Scientist: Which surface of the target does this minibinder cover?

Colleague: Mostly strands of a lipocalin-like domain-containing protein from Flavobacteriaceae. The binder's first helix lies across them, while its third strand pairs with a target strand through backbone hydrogen bonds. All structures and binding changes here are computed predictions, not measurements.

Scientist: The target sequence is MKKPILFLALASMVAFTNCSKDDDDTDPIVGTWVSESSITPEGGETTTYKDIWIFEEDHTGAYTDTTNGQVNRETDFIWTKTDEGYEVDYAEEGVRNNETFTIGELLGETTLEKGGALIAMKE

The starting binder is SAAYEAIAREVNEALPAQADAFVARGAREHGLTIAQPPGGLSLRLEPDYERGGYLFIASREARLERDGVVRYYRLDITKRLSPQ

How does V11M with Q18Y compare with the start in affinity? In the binder's first helix, Val11 has no lasting target contact, and Gln18 grazes target Ser35, Leu118 and Ile119.

Colleague: It is predicted to fall short, so the start remains the working design. The variant cannot be placed confidently on the target. Extra bulk may crowd the helix, but either edit could be responsible.

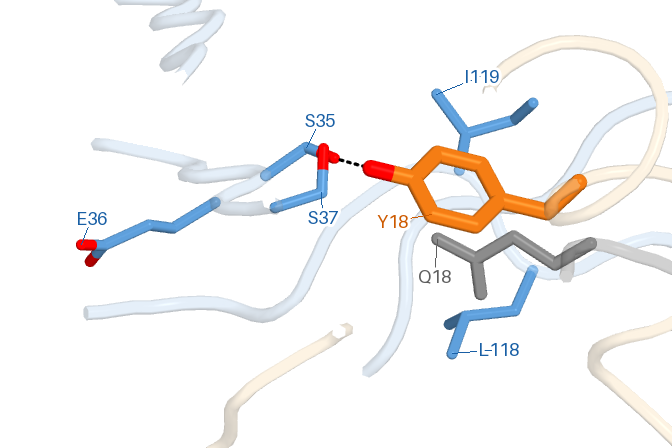
Q18Y is shown near target Ser35, Leu118 and Ile119, with the old side chain gray, the new one orange and target residues blue. Only one of the repeated predictions is pictured each time, with dashes for its possible hydrogen bonds; the text goes by what most predictions agree on, which may be fewer bonds.

Scientist: Is L81Y with S82N worse at binding? Binder Leu81, ending the third strand, rests against target Leu107, and Ser82 in the following loop hydrogen-bonds to target Glu109.

Colleague: Yes, it is predicted to be worse, with no reliable binding arrangement. The larger side chains may disturb the packing, the hydrogen bonding or both.

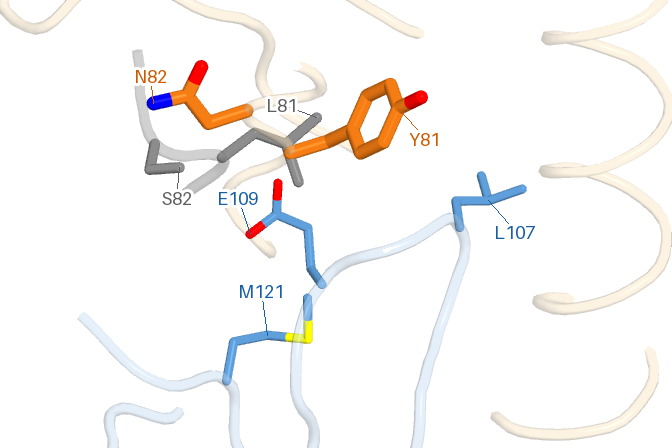
L81Y and S82N are shown with target Leu107, Glu109 and Met121.

Scientist: Does binding get worse or better with F56K and L75S? Binder Phe56, in the second strand, makes no regular target contact, while third-strand Leu75 lies against target Ile39.

Colleague: Worse, the prediction suggests, and the binder's placement becomes uncertain. Both edits replace hydrophobic side chains with polar ones, which could weaken the binder's own core or its cover over Ile39.

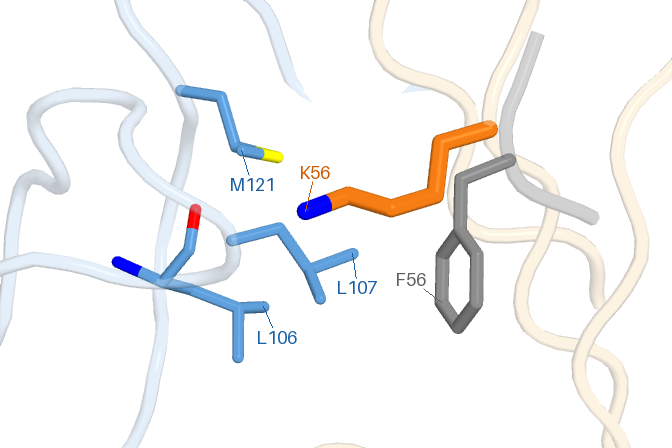
F56K is laid onto the earlier pose, near target Leu106, Leu107 and Met121.

Scientist: Does R51Y hurt binding? Arg51 sits in a binder loop without a consistent target partner.

Colleague: Yes, it hurts predicted binding, and no dependable pose emerges. The starting contacts do not explain why.

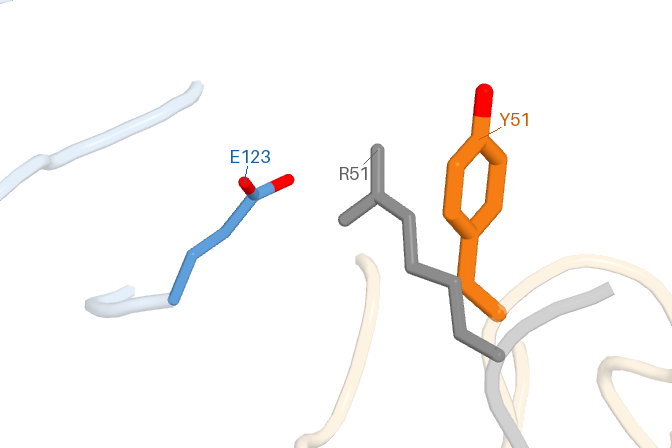
R51Y is laid onto the earlier pose, near target Glu123.

Scientist: Does E10I sacrifice binding strength? Glu10, in the binder's first helix, sits against target Leu106.

Colleague: No, predicted strength is about the same, and the working design stays. Isoleucine also meets Leu106, so either side chain's carbons seem adequate. Elsewhere, binder Arg9 gains a salt bridge with target Glu113, and binder Arg25 no longer sits near target Arg73.

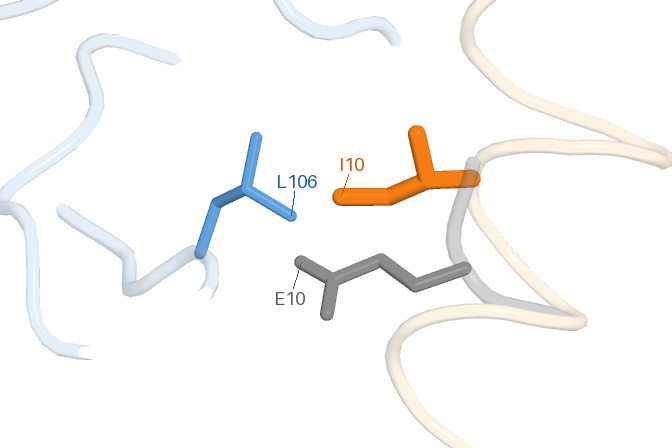
E10I is shown beside target Leu106, with the old binder laid onto the new pose.

Scientist: How does H30W with D76T compare with the working design? Binder His30, in the first helix, hydrogen-bonds to target Tyr49, and third-strand Asp76 pairs its backbone with target Ser38.

Colleague: Its predicted affinity falls short, and its position is unresolved. Tryptophan may be too large for the histidine's place, though the two edits cannot be separated.

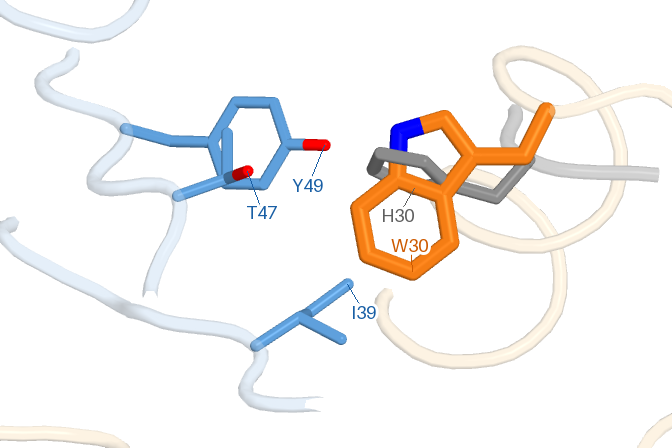
H30W is shown with target Ile39, Thr47 and Tyr49.

Scientist: Is L81A worse at binding? It shortens the binder's third-strand leucine that rests against target Leu107.

Colleague: Yes, it is expected to be worse, and the binder finds no convincing seat. Alanine is probably too short to reach Leu107, which suggests that leucine's hydrophobic fit helps secure this end of the strand.

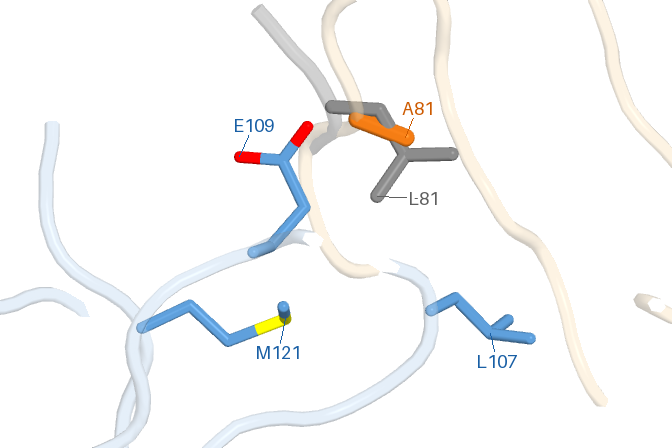
L81A is shown with target Leu107, Glu109 and Met121.

Scientist: Does binding get worse or better with Q18I and D76H? These replace the binder glutamine that brushes target Ser35, Leu118 and Ile119, and the aspartate paired with target Ser38.

Colleague: It is computed to get worse, without a trustworthy pose. Isoleucine lacks glutamine's hydrogen-bonding amide, which might matter, but so might losing the aspartate.

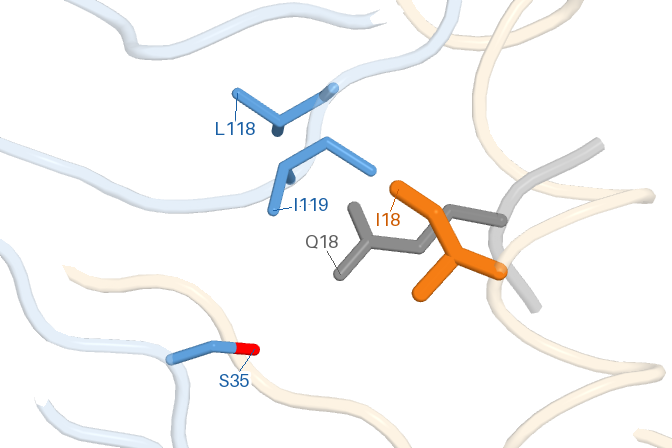
Q18I is shown with target Ser35, Leu118 and Ile119.

Scientist: Does Q18F with L75N hurt binding? That changes the same lightly touching glutamine, plus the binder leucine against target Ile39.

Colleague: Yes, predicted binding suffers, again with no clear placement. Asparagine, like serine, is probably a poor partner for the hydrophobic Ile39, although neither binder position has been changed alone.

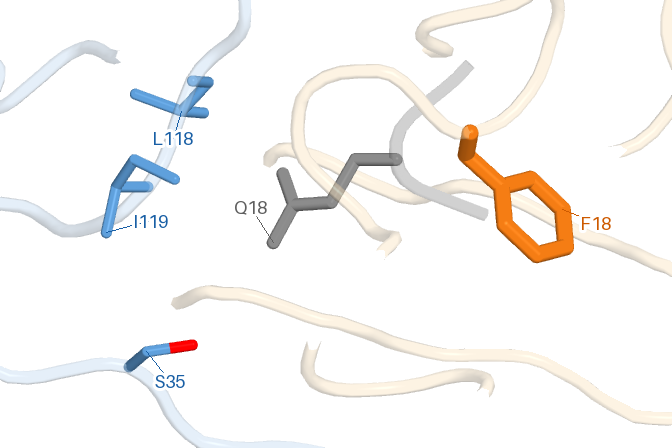
Q18F is shown with target Ser35, Leu118 and Ile119.

Scientist: Does K79L sacrifice binding strength? Lys79, in the binder's third strand, leans on target Met121.

Colleague: No, predicted strength improves, and this becomes the working design. Leucine keeps the Met121 contact while the pose shifts, and binder Glu29 comes near the like-charged target Asp65. A compact, uncharged side chain probably suits the greasy methionine better than lysine does.

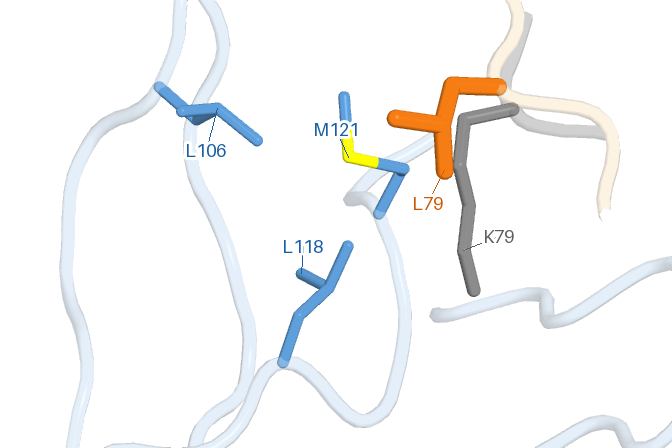
K79L is shown with target Leu106, Leu118 and Met121, with the old binder laid onto the new pose.

Scientist: How does D76Y with T78Y compare with that design? In the binder's third strand, Asp76 now bonds to target Ser38 through both backbone and side chain, and Thr78 pairs its backbone with target Glu36.

Colleague: It falls short in predicted affinity. Both backbone pairings survive, and binder Tyr78 lies against target Glu36 and Ser37 and hydrogen-bonds to Ser38. Binder Tyr73 also gains contact with target Thr40. However, the aspartate's side-chain bond disappears, binder Phe22 leaves target Ser38, and binder His30 loses its bond to target Tyr49. Two bulky rings on the strand may unsettle the neighboring helix.

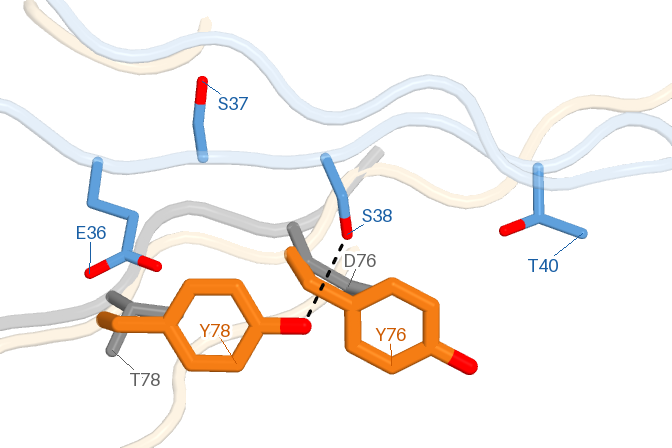
D76Y and T78Y are shown with target Glu36, Ser37, Ser38 and Thr40.

Scientist: Is A6I worse at binding? Ala6, early in the binder's first helix, has no persistent contact with the target.

Colleague: No, it is predicted to be equivalent, and the edit is not kept. Isoleucine finds no target partner either, which probably explains the indifference. Binder Glu29 moves away from target Asp65 without evident benefit.

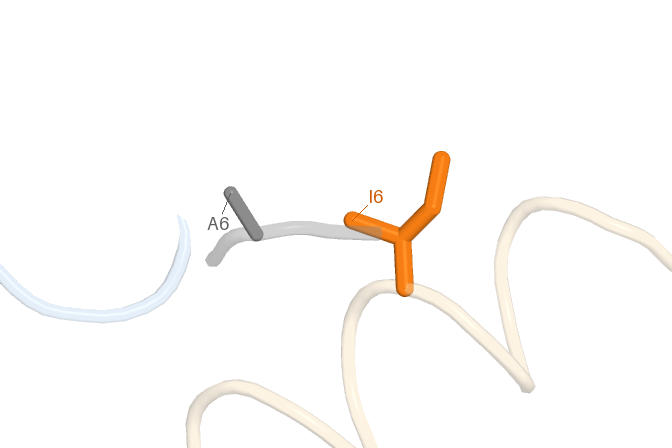
A6I is shown with the old binder laid onto the new pose and no target residue close enough to draw.

Scientist: Does binding get worse or better with R25K and L81H? Binder Arg25, in the first helix, lies on target Tyr49 and forms salt bridges with target Asp51 and Asp65, close to the like-charged target Arg73. Binder Leu81 still meets target Leu107.

Colleague: Worse, according to the prediction. Lysine only skims Tyr49 and makes neither salt bridge, while histidine gives up Leu107 and just grazes target Glu109. Binder Glu29 also leaves Asp65. Arginine's broad charged group may span the two aspartates as lysine cannot, but the lost leucine could also account for the decline.

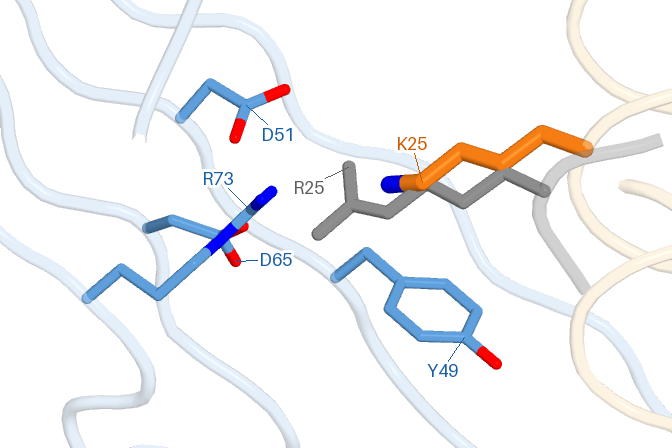
R25K is shown with target Tyr49, Asp51, Asp65 and Arg73.

Scientist: Does G26Y with Y72R hurt binding? Binder Gly26, in the first helix, scarcely reaches target Ile39, and third-strand Tyr72 pairs its backbone with Glu42 in a target loop.

Colleague: No, it helps predicted binding greatly, and both edits join the working design. Binder Tyr26 nestles against target Ile39, Thr47 and Tyr49. Binder Arg72 keeps the backbone pairing, lies along Glu42 and forms a salt bridge with it. The ring plausibly fills space that glycine leaves empty, while arginine supplies a complementary charge, but their shares of the gain are unknown.

Elsewhere, binder Gln18 gains a hydrogen bond to the backbone of target Ile119, binder Tyr73 meets target Thr40, and binder Phe22 leaves target Ser38. Binder Arg25 and Glu29 both part from their like-charged target neighbors.

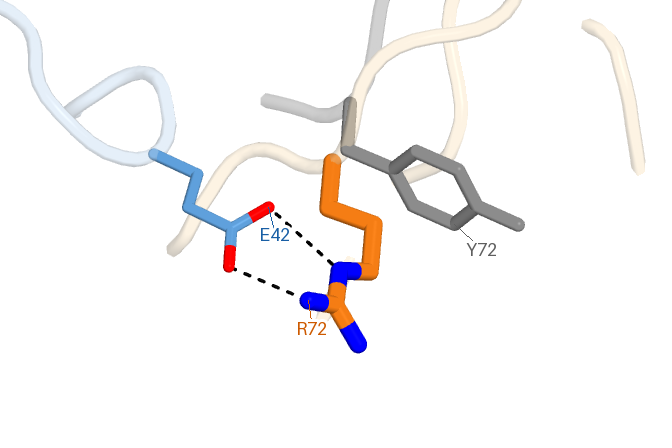
Y72R is shown with target Glu42.

Scientist: Does V23M with R72W sacrifice binding strength? Binder Val23, in the first helix, brushes target Ile39, and binder Arg72 holds that salt bridge with target Glu42.

Colleague: Yes, predicted strength is sacrificed. Methionine has no stable target contact, and tryptophan keeps the backbone pairing and packing with Glu42 but cannot form the salt bridge. Along the binder helix, Phe22 gains target Ile39, but Gln18 loses its bond to target Ile119, Tyr26 leaves target Thr47, and Arg25 leaves target Tyr49 and nears target Arg73. This fits a preference for positive charge over an aromatic ring at position 72, though the methionine may contribute.

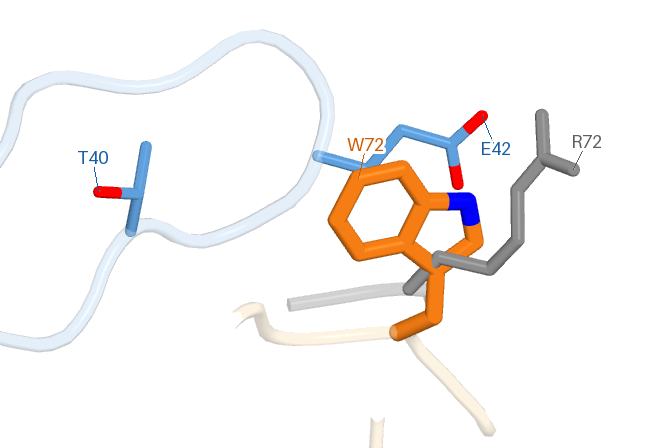
R72W is shown with target Thr40 and Glu42.

Scientist: How does L79R compare with the working design? Leu79, in the binder's third strand, sits against target Met121.

Colleague: Its modelled affinity falls short. Arginine touches target Leu118 and Met121 and hydrogen-bonds to target Ser35 and the backbone of Glu36. Yet binder Leu15 and Gln18 both lose their packing against Leu118, and binder Arg25 again leaves target Tyr49 and approaches target Arg73. As with lysine, a long, charged side chain seems to suit this hydrophobic patch less well than leucine, even when it adds hydrogen bonds.

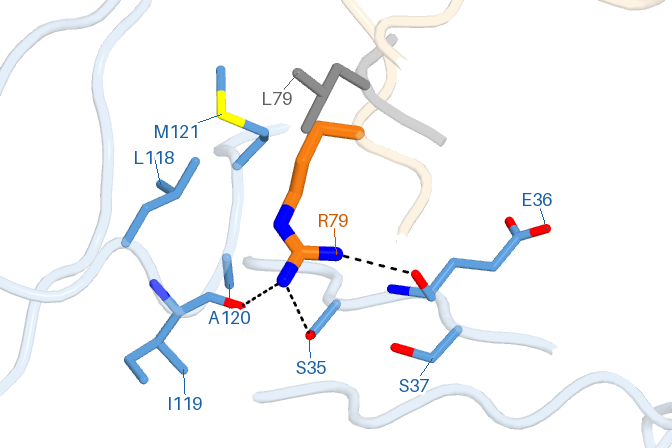
L79R is shown with target Ser35, Glu36, Leu118 and Met121.

Scientist: Is E13R with F56L worse at binding? Binder Glu13, in the first helix, has no regular target partner, and second-strand Phe56 now rests on target Leu107.

Colleague: No, it is predicted to be better, and both edits are kept. Arginine has no regular partner either, leucine only grazes Leu107, and binder Thr78 loses its packing against target Glu36. These contacts do not explain the gain, and neither edit can be credited alone.

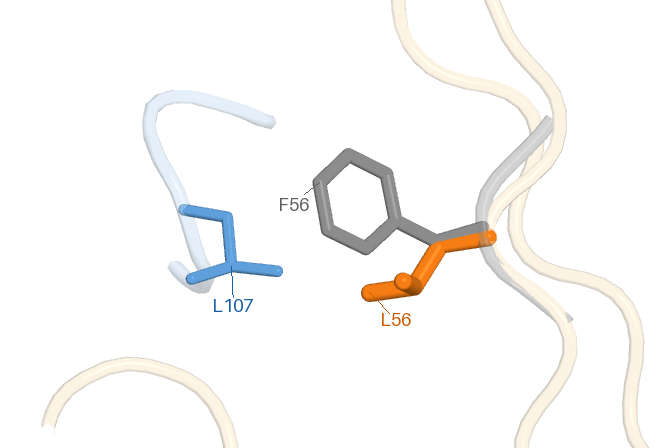
F56L is shown with target Leu107.

Scientist: Which design is best overall?

Colleague: The one carrying E13R, G26Y, F56L, Y72R and K79L. It is predicted to bind far better than the start, with a confidently modelled interface. Its sequence is SAAYEAIAREVNRALPAQADAFVARYAREHGLTIAQPPGGLSLRLEPDYERGGYLLIASREARLERDGVVRRYRLDITLRLSPQ

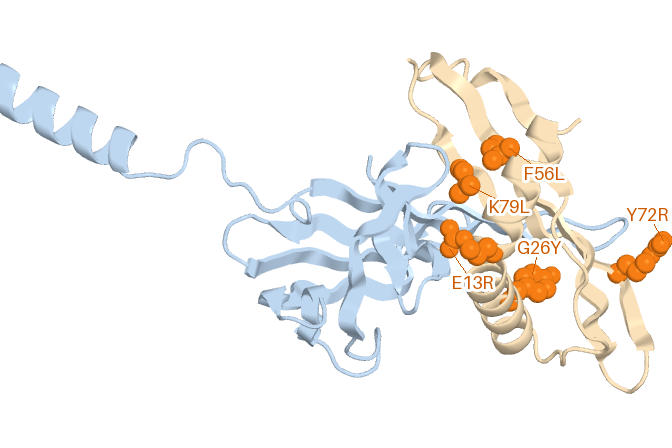
The whole final complex is shown with the target pale blue, the binder pale orange and the side chains that differ from the start as orange spheres.

Scientist: What does this target want from a binder?

Colleague: The predictions favor a paired strand with a closely fitted helix beside it. Binder positions 72, 74, 76 and 78 bond through their backbones to target Glu42, Thr40, Ser38 and Glu36. Hydrophobic side chains cover the target's greasy spots: binder Tyr73 and Leu75 on Ile39, Leu79 on Met121, Leu15 on Leu118 and Ile7 on Leu107. The rings of binder Phe22 and Tyr26 meet target Tyr49, and Tyr26 also reaches target Ile39 and Thr47.

Around that packing, they favor arginines facing the target's acids: binder Arg25 with Asp51 and Asp65, Arg72 with Glu42, Arg80 with Glu36 and, in the final pose, Arg51 with Glu123. Polar side chains complete the fit, with binder Gln18 bonding to target Ser35 and Ile119, and binder Ser82 to target Glu109.

Single edits argue against a long positive side chain at binder position 79, alanine at 81 and tyrosine at 51. Paired edits argue, less firmly, against polar residues at 75, aromatic or hydrophobic replacements for Gln18, lysine at 25, aromatic rings at 72, and tyrosines at 76 and 78 together.